# Binder mutants against a RelE/StbE family toxin

The target is a bacterial addiction module toxin of the RelE/StbE family.

Target sequence: MKYNVELSDRFKREFKKLDKYTQKIIRSWIDKNLVGTENPRQYGKGLTANRSGQWRYRIGDYRLICQIEDSELIILALSVGHRR

Starting binder sequence: EIDEAELDEAAKNAAEAFQQFVNFAKNMYDKVDPDASLEDYENALEALKHRYKRYKKKGKKDGFSKEQKKLYSEHFKLLAKKLKAKQKEKAAQ

Predicted starting complex, target first:
């Protein structure tokens, strides 16, 4: 079963503020590793104190926070930002 | 004028969509750990809002009844209120 990616309004606003080079890196990473994946948890790690399905990925100097919705086969991108 | 089979299909789609929303929101509420950060609660609320938007769009596409749309709205408000209450309780600790 393959997952699709959806983007929250917060993610879209944060993504738009990044320079175009960074946007390209993050989009490419998502397309390669998340779009159509059968294992959304292959990379990244779950948040230790949050079992609701939130998952953190590291993309260079940036973090991507997603909600993994297994029943819908959707990875919802919630937030993206510089790790620091 | 309206095909009874189409009305039955819309009702089945509405019930399925509502159950999926309830299951997602219950899982969100039950599984956010008491030790989760305030940011984790904000992310959970954002995910709940997005799920509600998805079901609103599905209801418009699939012709959900006025009663079903109201049911979505009431449950979203209840669950969002509960999640915000957990966030406020966490902030007080």
């Amino acid at each position: 079963m393959k997952y699709n990616v959806e983007l929250s309004d917060r993610f879209k606003r944060e993504f738009k503020k990044l320079d175009k080079y960074t946007q390209k890196i993050i989009r490419s990473w998502i397309d390669k590793n998340l779009v159509g994946t059968e294992n959304p948890r292959q990379y990244g790690k779950g948040l230790t104190a949050n079992r609701s399905g939130q998952w953190r990925y590291r993309i260079g100097d940036y973090r991507l926070i997603c909600q993994i919705e297994d029943s819908e086969l959707i990875i919802l991108a919630l937030s993206v930002g510089h790790r620091r | 004028e309206i095909d009874e089979a189409e009305l039955d299909e819309a009702a089945k789609n509405a019930a399925e969509a509502f159950q999926q929303f309830v299951n997602f929101a219950k899982n969100m509420y039950d599984k956010v750990d008491p030790d989760a950060s305030l940011e984790d609660y904000e992310n959970a609320l954002e995910a709940l809002k997005h799920r509600y938007k998805r079901y609103k769009k599905k209801g418009k596409k699939d012709g959900f009844s006025k009663e079903q749309k109201k049911l979505y709205s009431e449950h979203f408000k209840l669950l969002a209120k509960k999640l915000k209450a957990k966030q406020k309780e966490k902030a007080a600790q």

All structures and binding effects described here come from computation; none has been measured.

1. What happens when the binder's second helix takes two mutations, Ala47 to Asp and Arg51 to Val? In the template, which is here the starting design, Ala47 rests against the target's Gln67, and Arg51 forms salt bridges with the target's Glu69 and Glu72. Predicted binding is strongly reduced, and the template stays as it is. The model no longer settles on a trustworthy placement for the binder, so there are no new contacts to interpret. Valine carries no charge and cannot replace Arg51's salt bridges, while aspartate puts a charge where a small nonpolar side chain had been. Either change may contribute, and the pair cannot be separated.

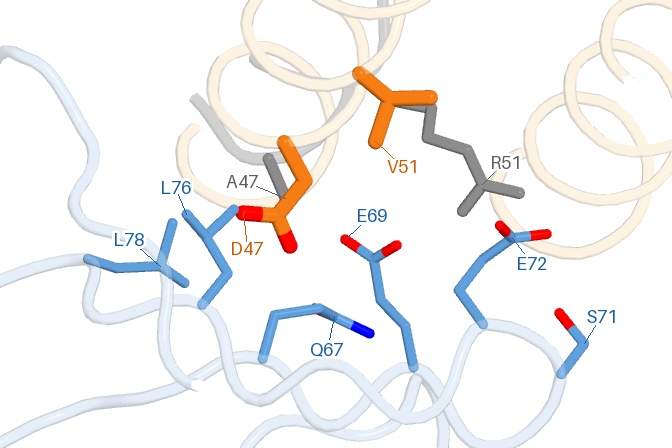
Close-up of Ala47 to Asp and Arg51 to Val, laid onto the earlier design's pose, with the old side chains gray, the new ones orange and the target's residues, including Gln67, Glu69 and Glu72, blue. The close-ups each come from a single predicted structure, whose polar contacts are dashed; the text goes by what most predictions agree on, which may be fewer bonds.

2. Can the same helix accept His50 to Phe together with Lys53 to Arg? In the template, His50 hydrogen-bonds to the target's Glu6 and lies against its Leu76, while Lys53 forms a salt bridge with the target's Asp9. This mutant is a far poorer predicted binder, and the template is kept. Again the model gives no dependable placement. Arginine keeps the positive charge of lysine, whereas phenylalanine cannot make the hydrogen bond that histidine made to Glu6. That loss may matter, but the double mutant does not prove it.

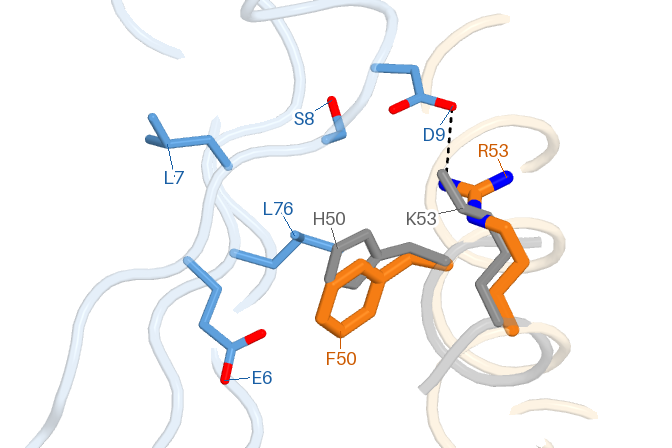
Close-up of His50 to Phe and Lys53 to Arg, with the target's Glu6, Leu7, Ser8, Asp9 and Leu76.

3. What if the charge at position 51 is kept but its carrier changes, with Asn27 to Thr alongside Arg51 to Lys? Asn27, on the first helix, only grazes the target's Ser52 in the template; Arg51 bridges Glu69 and Glu72. The predicted effect is negative, so neither mutation is carried forward. Lys51 still reaches both glutamates, as its positive charge allows, and the binder's Tyr55 gains a hydrogen bond to Glu72. However, Thr27 has no lasting contact, and the binder's Arg54 loses its salt bridge with the target's Glu69. That lost bridge may explain part of the decline, though which mutation is responsible remains open.

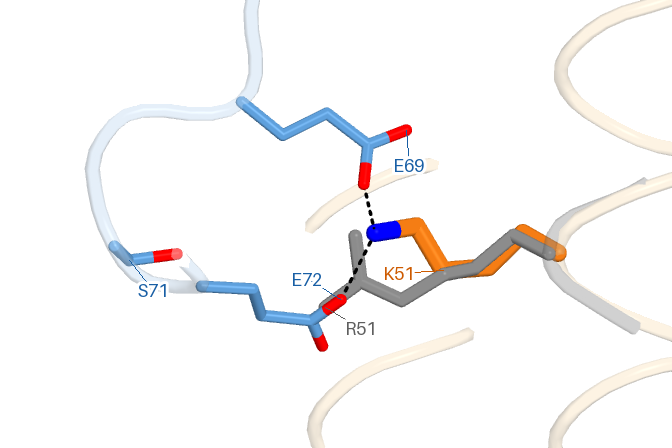
Close-up of Arg51 to Lys, with the target's Glu69, Ser71 and Glu72.

4. How does the second helix fare with Ala47 to Val and Arg51 to Gln? The template has Ala47 against the target's Gln67 and Arg51 in salt bridges with Glu69 and Glu72. Predicted binding is essentially unchanged, and the template stays. Val47 now touches the target's Leu76 and Leu78 as well as Gln67, while Gln51 makes only slight contact with Glu69. Elsewhere, Arg54's bridge to Glu69 disappears, as do the contacts of Phe24 with Gln67 and Asp33 with Ala49; Asn43 meets Gln54, and Tyr55 hydrogen-bonds to Glu72. The larger nonpolar surface of valine may offset the lost charge pairs.

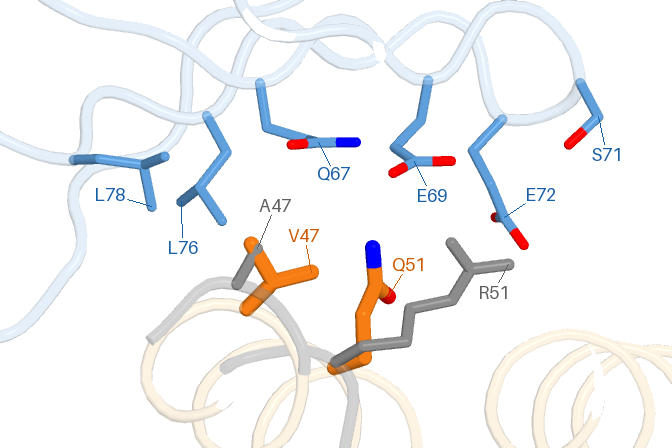
Close-up of Ala47 to Val and Arg51 to Gln, with the target's Gln67, Glu69, Ser71, Glu72, Leu76 and Leu78.

5. What do Glu42 to Trp and Arg54 to His do together? Both residues are on the binder's second helix. Glu42 has only a slight contact with the target's Arg10, while Arg54 forms salt bridges with Glu6 and Glu69 and lies against Ile74. The mutant suffers a large predicted loss, and the template is retained. No reliable placement emerges, so the new side chains cannot be assigned contacts. Histidine is shorter than arginine and usually less charged, making it a weaker partner for two glutamates. Tryptophan's bulk could also be to blame.

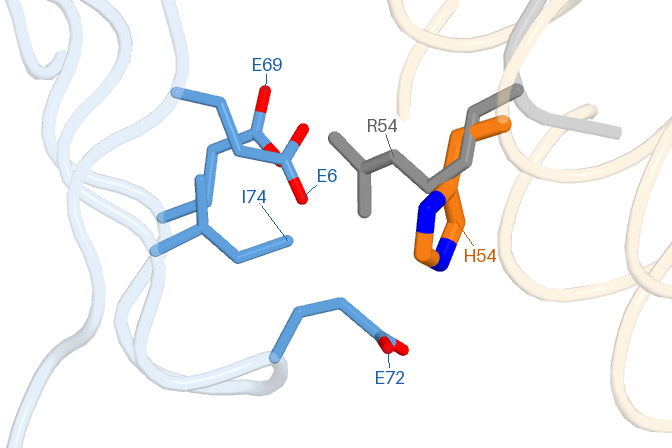
Close-up of Arg54 to His, with the target's Glu6, Glu69, Glu72 and Ile74.

6. Does the interface tolerate Gln20 to Met on the first helix and Asn43 to Ser on the second? In the template, Gln20 just brushes the target's Glu72, and Asn43 hydrogen-bonds to the target's Arg10. The pair is predicted to impair binding, and the template remains in place. Met20 makes fuller contact with Glu72, but Ser43 has only faint contacts with Arg10, Gln54 and Leu78. Serine is shorter than asparagine, and the lost hydrogen bond to Arg10 is a plausible cause. Methionine, uncharged beside an acidic residue, may also contribute.

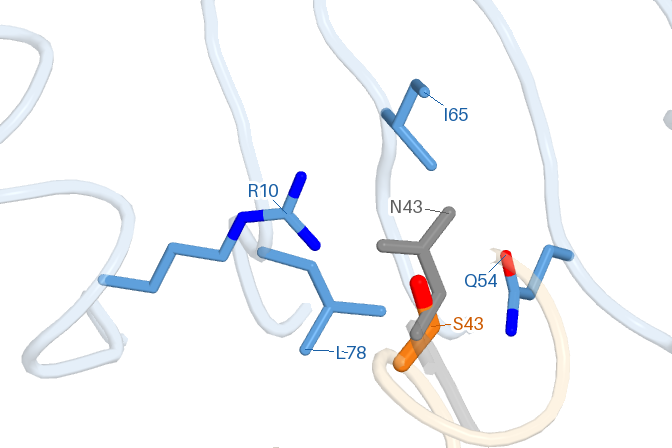
Close-up of Asn43 to Ser, with the target's Arg10, Gln54, Ile65 and Leu78.

7. What follows from trimming one side chain in the loop after the first helix, Val32 to Ala? Val32 has marginal contact with the target's Asn50 and Ser52. The mutant is predicted to bind about as well as the template, which is therefore kept. Ala32 has no lasting contact with the target, while the neighbouring Asp33 gains one with Thr48. Since valine contributed little contact here, its shortening may simply have little to take away.

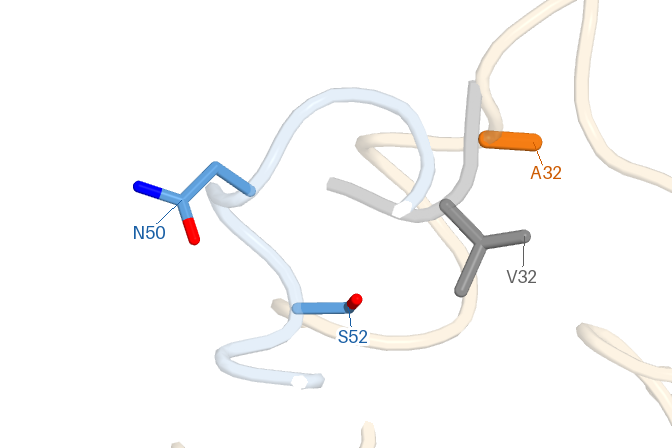
Close-up of Val32 to Ala, with the target's Asn50 and Ser52.

8. How much depends on two charged residues of the second helix, tested by Glu46 to Ala and Lys53 to Ala? Glu46 touches the target's Ser8, Arg10 and Leu78, and its side chain hydrogen-bonds to the backbone of Arg10. Lys53 pairs with the target's Asp9. Predicted binding is reduced, and both original residues stay in the template. Ala46 keeps contact only with Arg10, and Ala53 touches nothing lastingly. Alanine is small and uncharged, so it can supply neither the hydrogen bond nor the salt bridge. Their separate contributions are unknown.

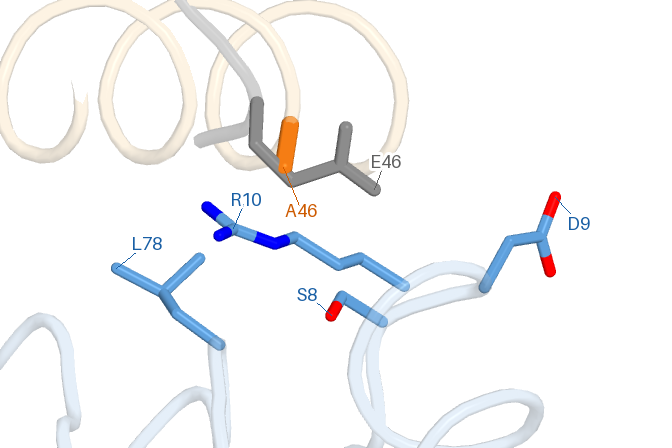
Close-up of Glu46 to Ala, with the target's Ser8, Asp9, Arg10 and Leu78.

9. What becomes of the binder with Lys31 to Ala and Arg54 to His? Lys31, near the end of the first helix, shares a backbone-to-backbone hydrogen bond with the target's Arg51 and touches that residue. Arg54 bridges Glu6 and Glu69 and contacts Ile74. This is a poorer predicted binder, and the template is unchanged. Ala31 still touches Arg51, and Ser52 too, but the backbone hydrogen bond is gone; His54 merely grazes Glu6. Met28 gains contact with Gln67. The loss of arginine's two salt bridges is a likely contributor, though the mutation at 31 may share the blame.

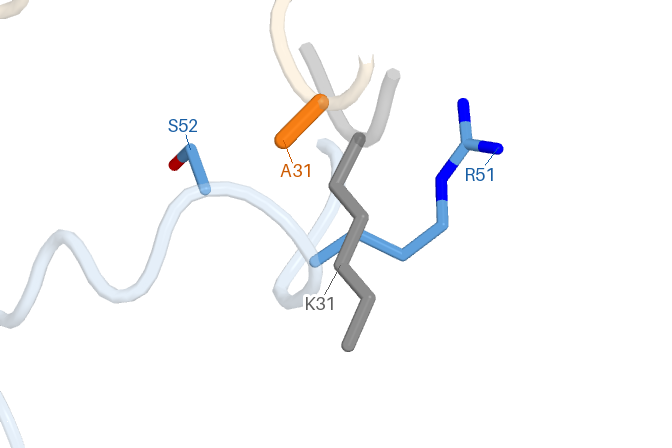
Close-up of Lys31 to Ala, with the target's Arg51 and Ser52.

10. Is the negative charge at position 39 needed, as Glu39 to Gln asks? Glu39, on the second helix, forms a salt bridge with the target's Arg63. There is no clear change in predicted binding, and the template keeps its glutamate. Gln39 is close in size but uncharged, so the bridge is lost and only a faint contact with Arg10 remains. In this setting, the single salt bridge to Arg63 seems to add little.

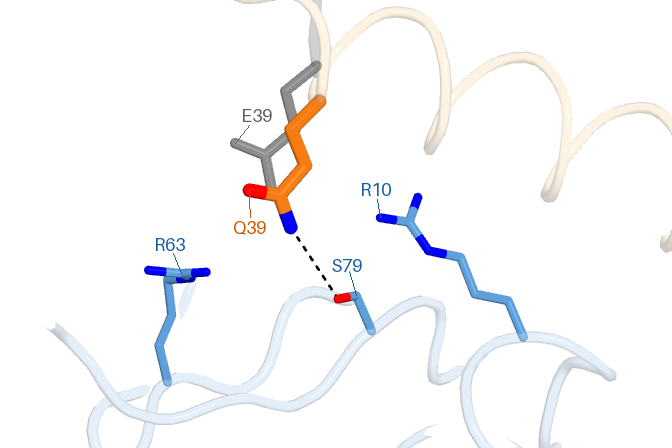
Close-up of Glu39 to Gln, with the target's Arg10, Arg63 and Ser79.

11. What if position 39 keeps its charge on a shorter side chain, Glu39 to Asp, while Lys31 becomes Asn? The template's Glu39 bridges the target's Arg63, and Lys31 holds Arg51 through a backbone-to-backbone hydrogen bond. The predicted effect is positive, and this double mutant becomes the new template. Asp39 now pairs with the target's Arg10. Asn31 retains the backbone bond and touches Ser52 as well as Arg51, while the binder's Asn27 gains a hydrogen bond to the backbone of Ser52. The added polar contacts may help, but the gain belongs to the pair.

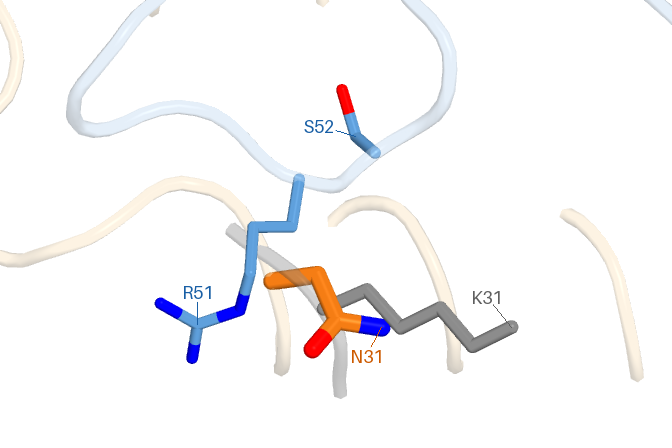
Close-up of Lys31 to Asn, with the target's Arg51 and Ser52.

12. Does Val32 to Ala behave the same way in the new template? Val32 again makes only slight contact with the target's Asn50 and Ser52. Here predicted binding is reduced, so valine stays. Ala32 has no lasting contact, and losses appear around it: Asn27's hydrogen bond to the backbone of Ser52, Asn31's backbone bond with Arg51, and Phe24's contact with Glu69. The smaller side chain may support this rearranged region less well, a cost that did not show in the earlier template.

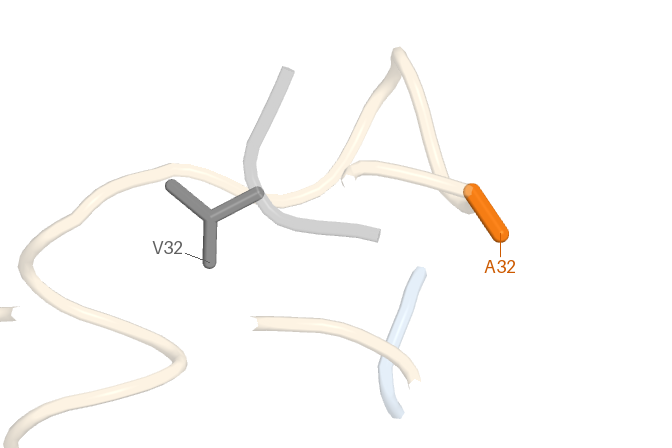
Close-up of Val32 to Ala, with the old binder laid onto the new pose and no target residue close enough to be drawn.

13. Can larger side chains add contact through Asp33 to Tyr in the loop and Glu42 to Met on the second helix? In the template, Asp33 lightly meets the target's Ala49, and Glu42 lightly meets Arg10. The double mutant is predicted to impair binding and is not adopted. Tyr33 finds no lasting contact, although Met42 lies against Arg10. Arg54 gains a salt bridge with Glu72 and His50 touches Glu6, but Asn31 loses Ser52, Glu46 loses Ser8, and Asp40's backbone loses its hydrogen bond to Gln54. Tyrosine's bulk may fit poorly, though the two mutations cannot be told apart.

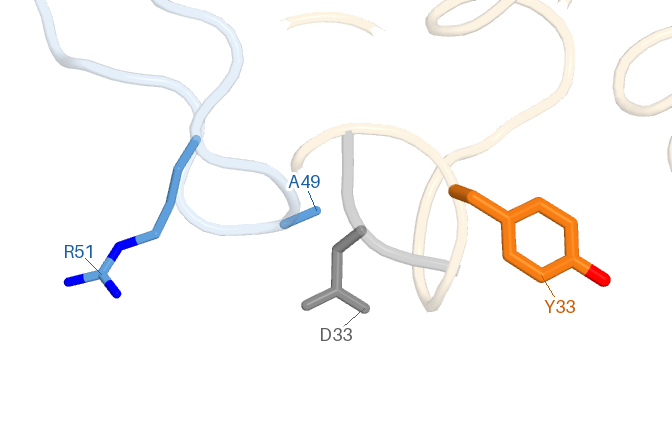
Close-up of Asp33 to Tyr, with the target's Ala49 and Arg51.

14. What is the effect of Ala5 to Ser and Gln20 to Arg, both on the first helix? Ala5 has no lasting contact with the target, and Gln20 only skims Glu72. The mutant shows a predicted gain and becomes the template. Ser5 still touches nothing on the target, whereas Arg20 forms a salt bridge with Glu72. Opposite charges make that new pairing the likelier source of the improvement, but Ser5 was not tested separately.

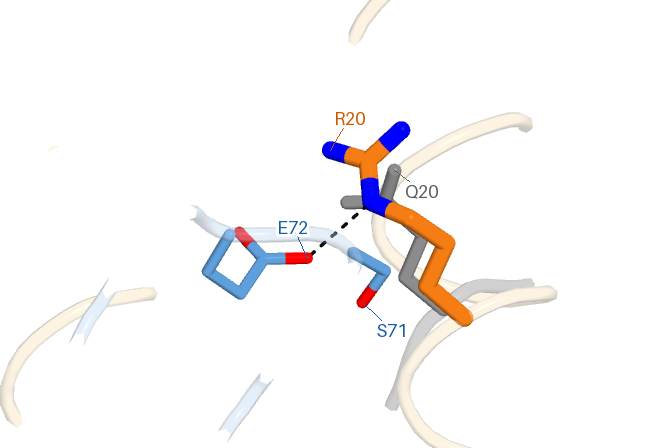
Close-up of Gln20 to Arg, with the target's Ser71 and Glu72.

15. Can a mutation away from the interface matter, such as Ala80 to Tyr on the third helix? Ala80 has no lasting contact with the target. Predicted binding is improved, and Tyr80 enters the template. Yet Tyr80 does not touch the target either, and the only recorded change is a loss: Arg51's salt bridge with Glu72. The contacts do not explain this gain.

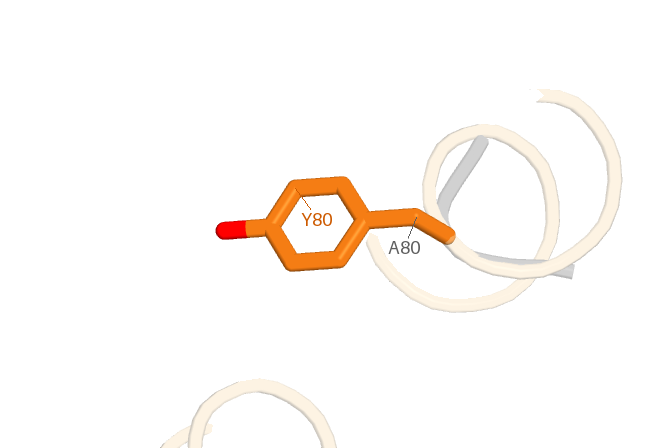
Close-up of Ala80 to Tyr, with no target residue close enough to be drawn.

16. Would a purely nonpolar side chain serve at position 50, with His50 to Ile? His50 hydrogen-bonds to the target's Glu6 and rests on Leu76. The mutant is a poorer predicted binder, and histidine is kept. Ile50 still meets Leu76 and adds Ser8, but it cannot hydrogen-bond to Glu6. Glu46 also loses its contact with Ser8 and its hydrogen bonds to the backbones of Asp9 and Arg10, while Arg51 regains its bridge to Glu72. Losing polar contacts probably outweighs the extra nonpolar one.

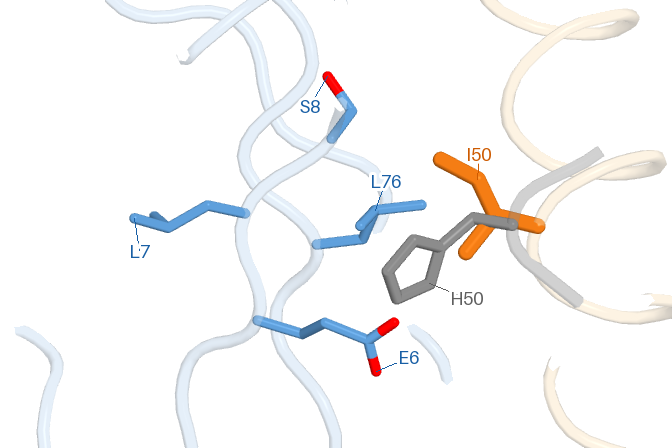
Close-up of His50 to Ile, with the target's Glu6, Leu7, Ser8 and Leu76.

17. Does the loop need its aspartate, or will Asp33 to Pro do? Asp33 shares a backbone-to-backbone hydrogen bond with the target's Ala49 and touches that residue. Predicted binding holds steady, and the template is left alone. Pro33 loses the backbone bond but contacts both Ala49 and Asn50. Arg51 regains its bridge to Glu72, while Asp40 loses a hydrogen bond to Asn50. The retained and added contacts may balance the losses.

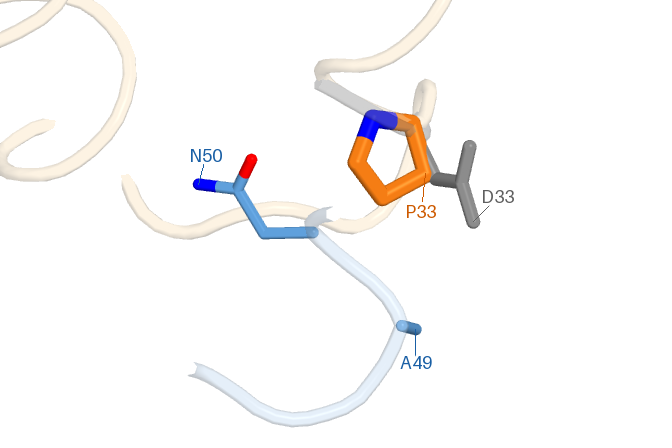
Close-up of Asp33 to Pro, with the target's Ala49 and Asn50.

18. What does an aromatic residue do at position 39, with Asp39 to Tyr? Asp39 forms a salt bridge with the target's Arg10. Predicted binding falls sharply, and aspartate remains in the template. Tyr39 does lie against Arg10 and hydrogen-bonds to Ser79, and Arg51 again bridges Glu72. But Asn27 loses contact with Ser52, Asp33 its backbone bond with Ala49, and Asp40 its hydrogen bond to Asn50. The much larger side chain may disturb the surrounding fit, at a cost its own contacts do not repay.

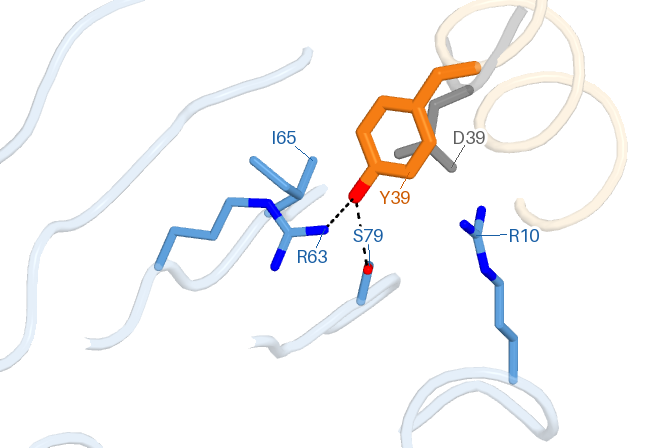
Close-up of Asp39 to Tyr, with the target's Arg10, Arg63, Ile65 and Ser79.

The overall best is the template left standing after these comparisons. It carries Ala5 to Ser, Gln20 to Arg, Lys31 to Asn, Glu39 to Asp and Ala80 to Tyr, and is predicted to bind far better than the starting design.

Final binder sequence: EIDESELDEAAKNAAEAFQRFVNFAKNMYDNVDPDASLDDYENALEALKHRYKRYKKKGKKDGFSKEQKKLYSEHFKLLYKKLKAKQKEKAAQ

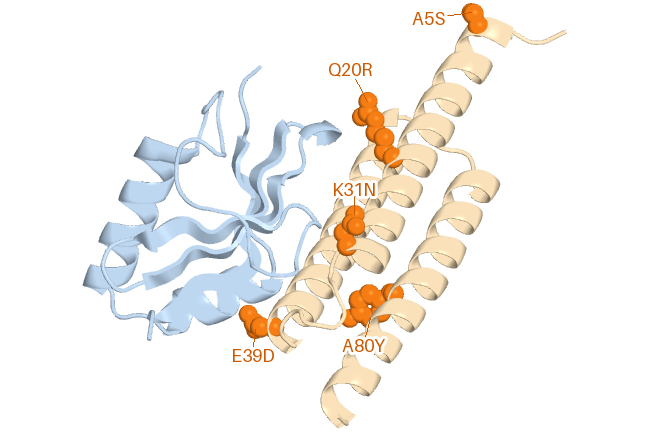
The whole final complex, with the target pale blue, the binder pale orange and the side chains that differ from the start shown as orange spheres.

What does this target want from a binder? The predictions favor a second helix whose charges and polar groups match the toxin's. Near the target's Asp9 and Arg10, they favor keeping Glu46 and Lys53 together, Asn43 as a hydrogen-bonding partner, and a compact acid at position 39. The charge at 39 is not strictly required, since glutamine costs nothing in the earlier template, but tyrosine is best avoided. His50 suits a place that offers both Glu6 and Leu76; isoleucine alone is worse there, and phenylalanine fails in a pair.

Around the target's Glu6, Glu69 and Glu72, positive side chains look useful. Arg54 is worth keeping, as both mutants with histidine there do worse, though each carries a second mutation. Arg20 is promising with the same reservation. Arg51 is less decisive: glutamine is tolerated alongside Val47, and its bridge to Glu72 comes and goes without tracking the outcome. Position 47 accepts a small nonpolar residue, while aspartate there is suspect.

Along the target's Arg51 and Ser52, the predictions favor Asn31 and Asn27, with Val32 retained beside them. Position 33 needs a residue that fits close to Ala49; aspartate and proline both serve, while tyrosine looks risky. Finally, Tyr80 is a reminder that a predicted gain can come from outside the interface, without a contact to explain it.